A binder for this site on the chaperone protein DnaJ from Alphaproteobacteria faced a chemically mixed surface. Across a few strands and their neighbouring loops, hydrophobic side chains lay right beside acidic and basic ones. Covering the former means pushing water away from the latter, and a charge that loses its water generally needs a new partner.

The target sequence was: MAVPFLDAARGAKMPITLPDGAKLEVQIPPGASDGQTLRLRGKGAAGIGGAPAGDALITLTVRAHPTFRREGNDILTVLPIGIDEAVLGAKVEAPTIDGPVSLTIPKGASSGRVLRLRGRGVQPHGAKERGDQRIELRIVMPAKIDPELEAFMEEWRKTHAHDPRKGGRT

The starting binder was this nanobody: QLQLVESGGGLVQAGGSMRLSCAASRNFFGYTMGWHRQAPGKQRELVAKIWAGFPSYADSVKGRFTISRDNTKNTVYLQMNSLKVEDTAVYYCAAYDGHTRQRYWGQGTQVTVSS

Computed backbone of the complex, before any changes:
């Protein structure tokens, strides 16, 4: 049974059609995992000789989401930020499975910096705490490098040596 | 059609280090990349995986192995430190496409840890 990512994360009621043609509504539990099996009591094949029907087992297939990935009870996200936001810091909107929230980008953040939104993951039944959302920042250049930015960086680099490829090689 | 080629395997003494490389035939942005291993007589098991910059490790290698990626070279690495004899296996690079649910495998590279 295919389930959208957000419906698996938050829980949802979804219609299904069993192999015998019976139609019913299934409750997808919050925090349902890819490959999880749901048991539908008494909805299996009819018993022989008038015996009660057995249970139906449904294996969930969680569809990929363009923004979110799941790891355990955590939600993973890659968030693009501008070069100005990386240099200066910023408050930006970050997506969560429950809608956007404000996120503070620390001044001087490099790509690969991971920020944590506490409690924005999933909580399956039996889990003691809701997981978190982990956000990897990715610095993205402007679509066009305008002449003002070029001129500024040309003057800036004359007296500000920075070599990100030294000291960490092989 | 994503193709994966492993390299860097070989013989190493226990306590030593080794780095495996996995070259992809094209950009693997959006894929979950991983390393699996198969010891003689055992089933293939996940060792480490990475999506974007988020690594995850099997308990047996946590703290000793590091998975990383270089998107400019379309390459995934497995740095293996403090190697043990039980780390001896064929190591396979894998790519998982969450949209198609297809998994792609390399041909494997042998790692042998001698005591």
């Amino acid at each position: 049974m295919a389930v959208p990512f957000l419906d698996a994360a938050r829980g949802a009621k979804m219609p299904i059609t069993l192999p015998d043609g019976a139609k019913l509504e299934v409750q997808i539990p919050p925090g349902a995992s890819d490959g999880q099996t749901l048991r539908l009591r008494g909805k299996g094949a009819a018993g022989i000789g008038g015996a009660p029907a057995g249970d139906a087992l449904i294996t969930l297939t969680v569809r990929a989401h363009p923004t979110f990935r799941r790891e355990g009870n955590d939600i993973l996200t890659v968030l693009p930020i501008g070069i100005d936001e990386a240099v200066l810091g910023a408050k930006v909107e970050a997506p969560t499975i429950d809608g956007p929230v404000s996120l503070t980008i620390p001044k001087g953040a490099s790509s690969g910096r991971v920020l944590r939104l506490r409690g924005r993951g999933v909580q399956p039944h039996g889990a003691k705490e809701r997981g978190d959302q982990r956000i990897e920042l990715r610095i993205v250049m402007p679509a066009k490098i305008d002449p003002e930015l070029e001129a500024f960086m040309e003057e800036w680099r004359k007296t500000h040596a920075h070599d990100p490829r030294k000291g960490g090689r092989t | 059609q994503l193709q994966l080629v492993e390299s860097g395997g070989g013989l190493v003494q226990a306590g030593g280090s080794m780095r495996l490389s996995c070259a992809a035939s094209r950009n693997f942005f959006g894929y979950t990349m991983g390393w699996h291993r198969q010891a003689p007589g055992k089933q293939r098991e996940l060792v480490a995986k990475i999506w974007a910059g988020f690594p995850s490790y099997a308990d047996s290698v946590k703290g000793r192995f590091t998975i990383s990626r270089d998107n400019t070279k379309n390459t995934v690495y497995l740095q293996m430190n403090s190697l043990k004899v039980e780390d001896t296996a064929v190591y396979y690079c894998a790519a998982y496409d969450g949209h198609t649910r297809q998994r792609y495998w390399g041909q494997g590279t042998q790692v042998t840890v001698s005591s």

All the structures and changes in binding described here came from computation, and none was measured. Residues are numbered sequentially along each chain, with no antibody numbering scheme.

In the starting model, the binder's CDR2 placed W51 and F54 against the target's strands, with polar contacts from K49, G53 and S56. In CDR1, F29 lay against target R138, while G30 and T32 hydrogen-bonded to target R69. From CDR3, R101 formed a salt bridge with target D34 and leaned on target T61. Each variant was built from, and compared with, the best design up to that point, called the current lead.

The first replacement, F29→D in CDR1, raised predicted affinity sharply. Phenylalanine had rested against target R138, whereas aspartate formed a salt bridge with it. An aromatic ring can sit comfortably on an arginine, but a carboxylate offers an opposite charge and hydrogen-bond acceptors, and it tolerates exposure to water better. Either property may have helped. This variant became the current lead.

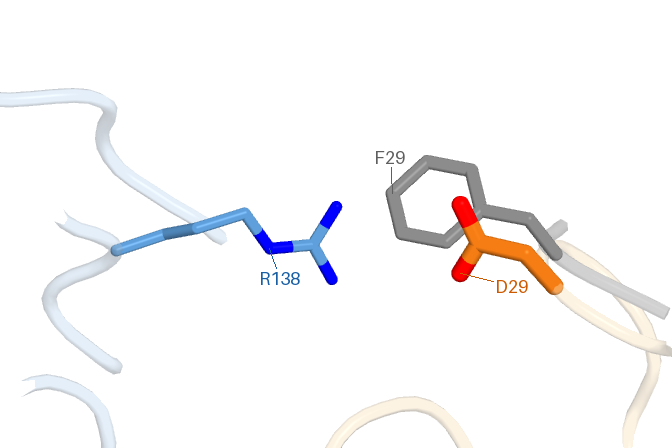
F29→D beside target R138, with the old side chain in gray, the new one in orange and the target residue in blue. In every panel, a dashed line is a polar contact in that particular model; the discussion ignores those that don't recur across predictions.

With F54→Y in CDR2, the modelled interaction got much weaker. F54 had nestled among target L76, V114, R134, I135 and E136, a mix of hydrophobic residues and charged ones with hydrocarbon stems. The tyrosine variant could not be placed reliably on the target. Since it added only a hydroxyl, a reasonable inference is that this spot lacked either the room or a partner for that group.

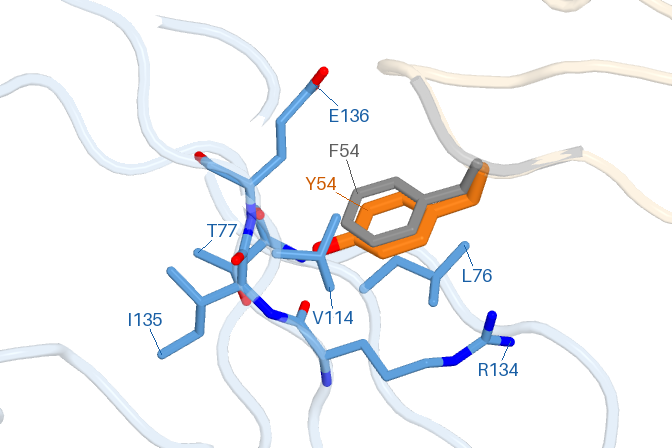
F54→Y laid onto the earlier pose, among target L76, T77, V114, R134, I135 and E136.

Combining D29→Y in CDR1 with H99→N and T100→N in CDR3 sent predicted affinity far down. In the current lead, D29 paired with target R138, H99 lay against target A64, and T100 had no consistent partner. The variant gave no trustworthy binding geometry. Returning to an aromatic residue at position 29 was an obvious suspect, but the three replacements were not separated here.

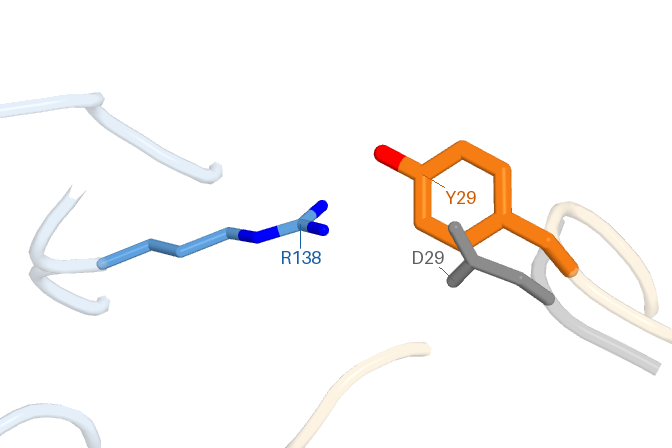
D29→Y shown with target R138.

S56→D in CDR2 weakened the modelled interaction greatly. The serine hydroxyl had hydrogen-bonded to target E71, and aspartate put a negative charge next to that same glutamate. Trading a hydrogen bond for repulsion between two carboxylates probably accounted for the loss. The side chain that had suited a position facing arginine was a poor match for one facing an acid.

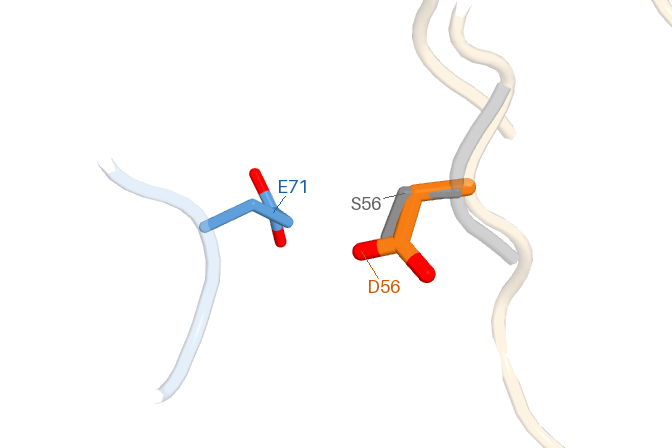
S56→D next to target E71.

A variant carrying K49→R and F54→D in CDR2, plus H99→I in CDR3, showed a large fall in predicted affinity. The original residues had supplied a salt bridge to target E71, the ring contacts around target L76 and V114, and a contact with target A64, respectively. No dependable arrangement emerged afterwards. Arginine kept the charge at position 49, while aspartate brought a charge where a nonpolar ring had been, so F54→D looked the harshest, though the blame could not be assigned.

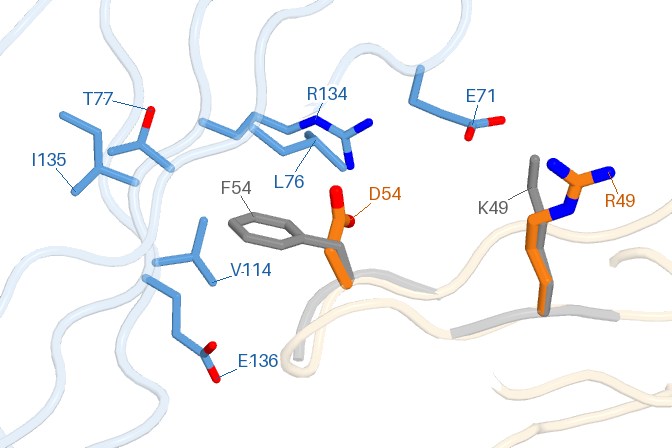
F54→D and K49→R laid onto the earlier pose, with target E71, L76, T77, V114, R134, I135 and E136.

On its own, T100→N left predicted affinity essentially unchanged. Neither threonine nor asparagine held a lasting contact with the target from this CDR3 position, so there was apparently little to gain or lose, and the current lead kept T100. This also suggested that the earlier loss involving T100→N owed more to D29→Y, H99→N or the combination.

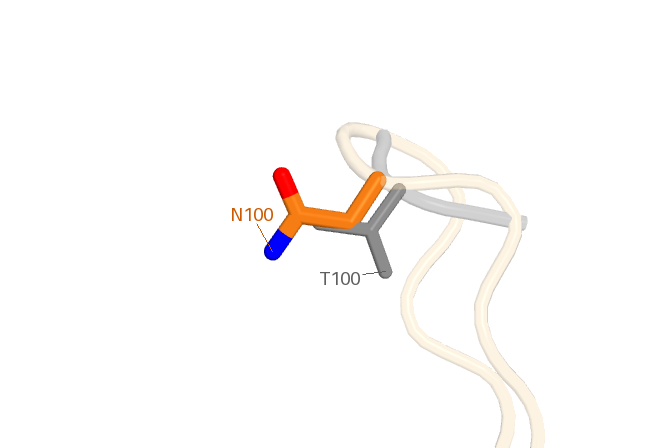
T100→N, with no target residue near enough to be drawn.

Predicted affinity dropped steeply with F54→I. The phenylalanine's contacts with target L76, V114 and their neighbours gave way to a complex too uncertain to interpret. Isoleucine is thoroughly hydrophobic, but it is shorter and branches close to the backbone, so it may have been unable to cover the surface reached by a flat ring.

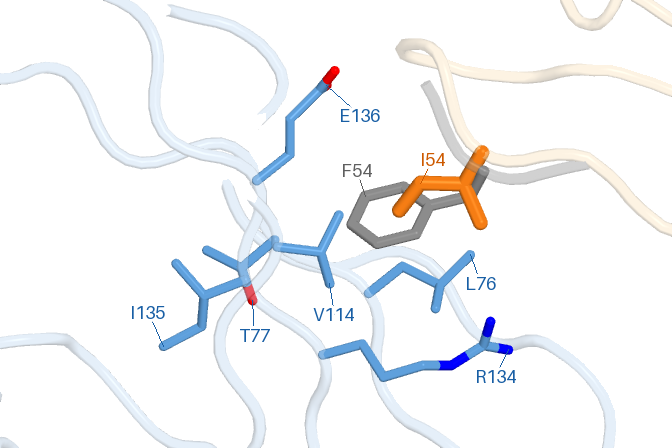
F54→I superimposed on the earlier pose, with target L76, T77, V114, R134, I135 and E136.

When D29→K, F54→T and S56→G were made together, the modelled interaction became far weaker. The variant had no reliable placement, so only the old contacts offered clues. Lysine put a positive charge where the binder had faced target R138, threonine removed the ring lying on the target's strands, and glycine removed the hydroxyl that had bonded to target E71. Any or all could have contributed.

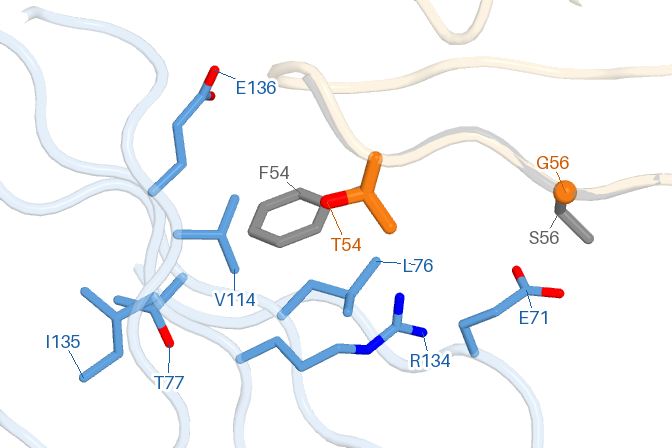
F54→T and S56→G laid onto the earlier pose, with target E71, L76, T77, V114, R134, I135 and E136.

F54→L lowered predicted affinity by a wide margin. Where phenylalanine had sat against target L76, V114, R134, I135 and E136, the model could not settle on how the leucine variant bound. Leucine branches at the same carbon as phenylalanine and is often a mild substitute for it, so the result hinted that the ring's size and flatness mattered beyond simple hydrophobicity.

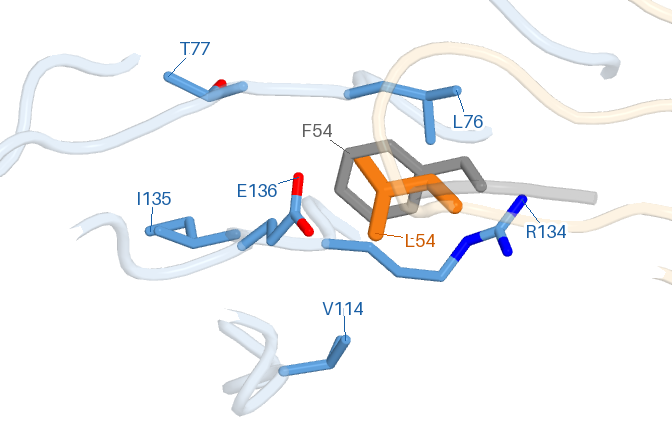
F54→L among target L76, T77, V114, R134, I135 and E136.

Reversing a CDR2 charge with K49→E made the modelled interaction much weaker. Lysine had formed a salt bridge with target E71, and the glutamate variant yielded no convincing complex. Had the binder stayed in place, two acids would have faced each other, a plausible cause that echoed S56→D beside the same target residue.

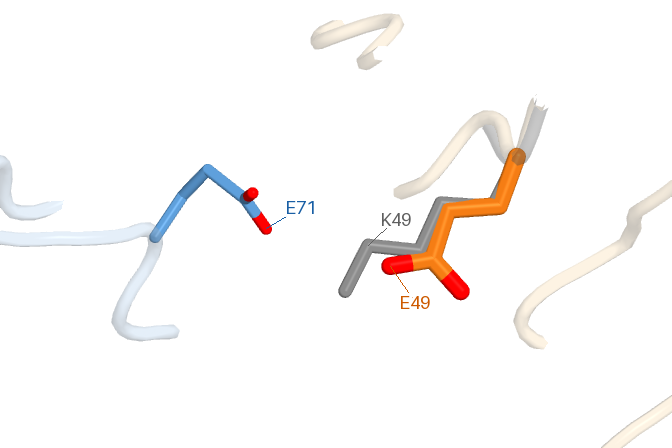
K49→E laid onto the earlier pose, beside target E71.

The combination of G30→L in CDR1, S56→T in CDR2 and G98→A in CDR3 raised predicted affinity. Position 30 only grazed target R69, both before and after. T56 rested against target E71 where serine had hydrogen-bonded to it, and A98 added a faint contact with target R69 to the one glycine had made with target A64. Meanwhile, binder D29 lost its salt bridge to target R138. These contacts did not clearly explain the gain, and no single replacement could take the credit. All three were carried into the current lead.

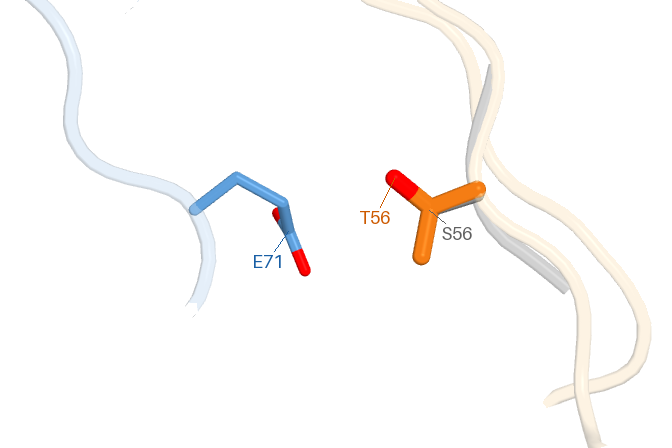
S56→T shown with target E71.

After D29→E, the modelled interaction was about as strong as before. D29 had no steady partner in the current lead, and glutamate, longer by one methylene, made the salt bridge to target R138 again. The cost of ordering a more flexible side chain may have cancelled the benefit, or the bridge may have been worth little in itself. D29 stayed.

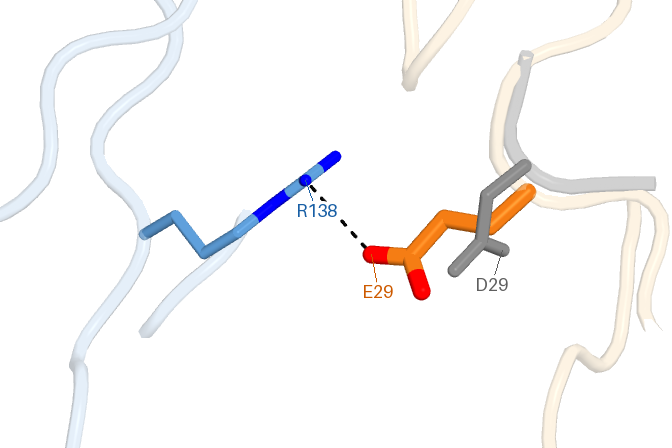
D29→E beside target R138.

G53→D in CDR2 brought a steep fall in predicted affinity. Glycine had hydrogen-bonded through its backbone to target E136, and the variant could not be positioned with any certainty. A backbone contact requires a close approach, so aspartate may have crowded the target or been repelled by its glutamate. It could also have disfavoured a loop shape that glycine adopts easily.

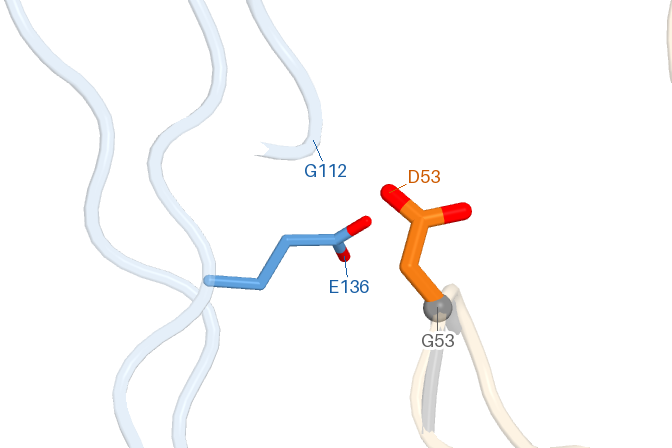
G53→D superimposed on the earlier pose, near target G112 and E136.

The modelled interaction weakened drastically with W51→D, also in CDR2. Tryptophan had spread across target R69, L76 and V78, its broad ring suited both to aliphatic side chains and to the flat end of an arginine. No credible bound structure was obtained with aspartate. An acid might in principle have paired with target R69, but that presumably could not make up for so much lost nonpolar surface.

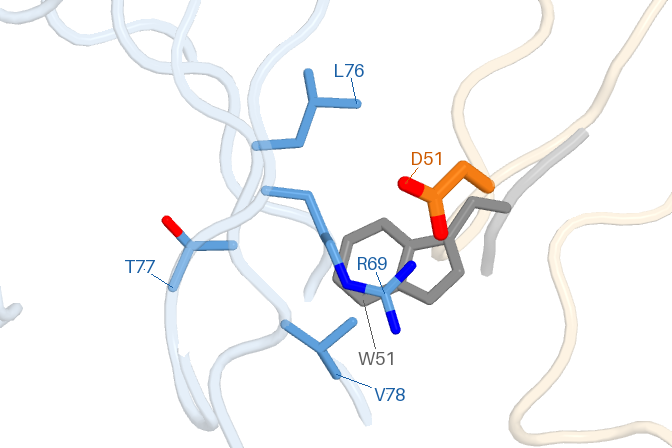
W51→D laid onto the earlier pose, with target R69, L76, T77 and V78.

L30→G, which restored the starting residue in CDR1, strengthened the modelled interaction. Both residues merely brushed target R69, but with glycine back, the neighbouring binder D29 regained its salt bridge to target R138. Glycine may have let the loop sit more comfortably, since recovering a bridge through D29→E had not been enough. This variant became the current lead, retaining T56 and A98. It also implied that the earlier gain had come from one or both of those, in spite of the leucine.

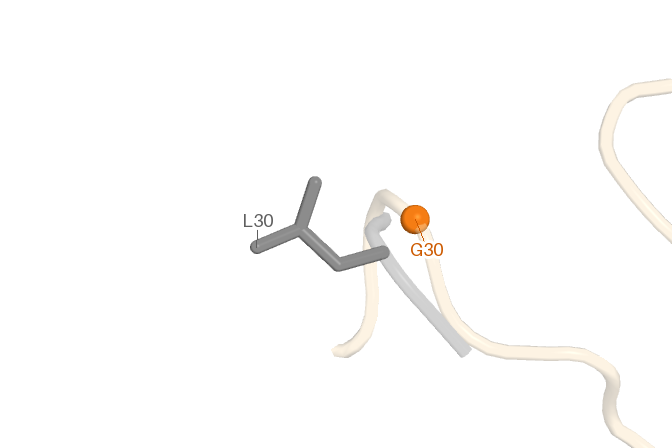
L30→G, with no target residue close enough to be drawn.

With A98→F in CDR3, predicted affinity fell a long way. Alanine had made only glancing contact with target A64 and R69, and phenylalanine pressed against both. Elsewhere, however, binder D29 lost its bridge to target R138 and binder W51 lost contact with target V78. The bulky ring seemed to have gained its local contacts by shifting the rest of the interface.

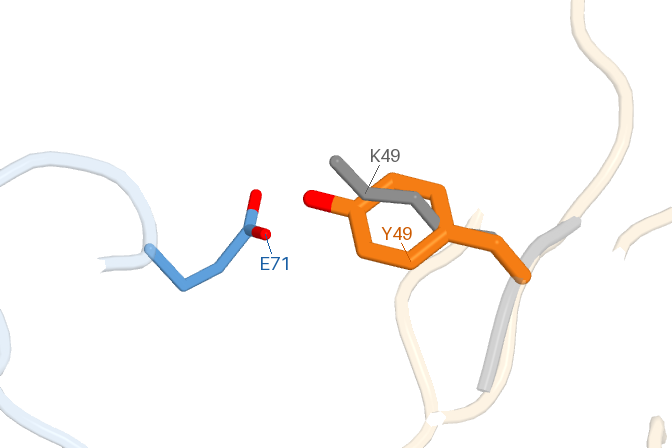
A98→F among target D34, V62, R63, A64 and R69.

F54→L, now made in a current lead containing T56 and A98, left the modelled interaction far weaker. This time the complex could be interpreted. Leucine kept contacts with target L76, V114, R134 and E136 but missed I135, and the bridge from binder D29 to target R138 disappeared. Binder K49 gained packing against target E71, binder W51 reached target T77, and the backbone of binder P55 hydrogen-bonded to target R134. The binder had apparently resettled around the smaller side chain, and the new contacts did not compensate.

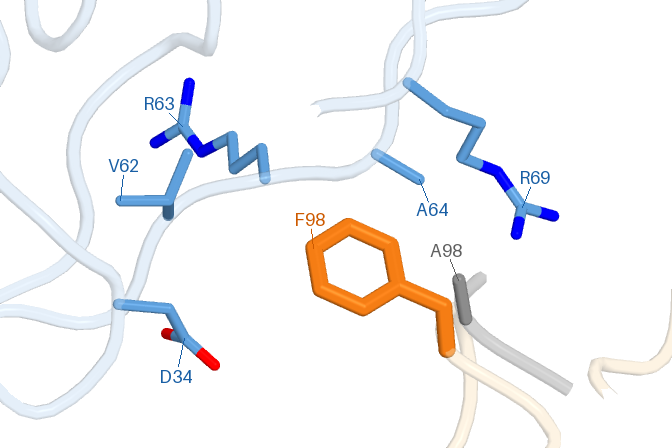
"""



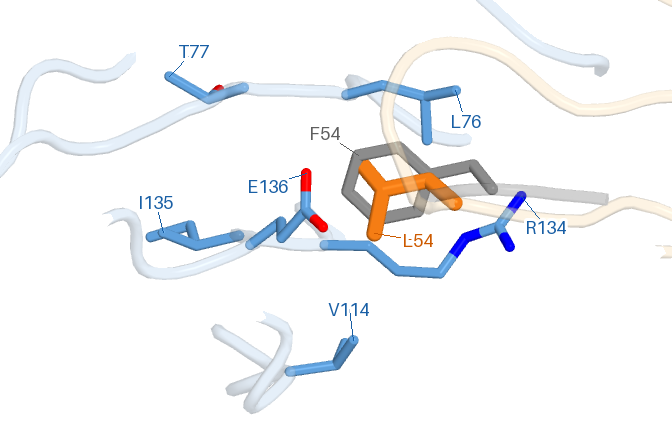
F54→L shown with target L76, T77, V114, R134, I135 and E136.

The best design overall was the one produced by L30→G. It differed from the start by F29→D, S56→T and G98→A, had a confidently modelled interface, and was far ahead of the start in predicted affinity.

Its sequence was: QLQLVESGGGLVQAGGSMRLSCAASRNFDGYTMGWHRQAPGKQRELVAKIWAGFPTYADSVKGRFTISRDNTKNTVYLQMNSLKVEDTAVYYCAAYDAHTRQRYWGQGTQVTVSS

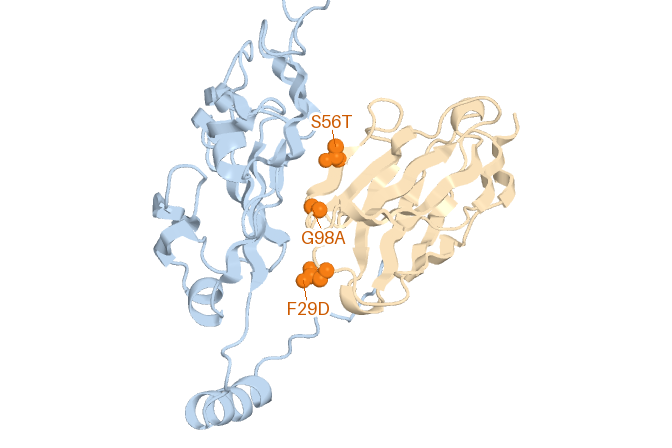
The whole final complex, with the target in pale blue, the binder in pale orange and the side chains that differ from the start as orange spheres.

Taken together, the predictions favoured an aromatic centre in CDR2, with W51 over target R69, L76 and V78, and F54 against target L76, V114 and R134 through E136. Position 54 was exacting, since even tyrosine, isoleucine and leucine sharply reduced predicted affinity. Between the two rings, glycine was preferred to aspartate at position 53, where the backbone met target E136.

Around that centre, the models favoured complementary charges: an acid at binder position 29 facing target R138, with glycine beside it at 30, and lysine at 49 facing target E71, with a small neutral threonine or serine at 56. In CDR3, they favoured a small residue at 98 and were indifferent between threonine and asparagine at 100. Binder H99 on target A64 and binder R101 on target D34 and T61 completed the interface, though neither was tested alone. By these predictions, the things to avoid were acids facing target E71 or E136, the loss of either central ring, and extra bulk at binder positions 30 and 98.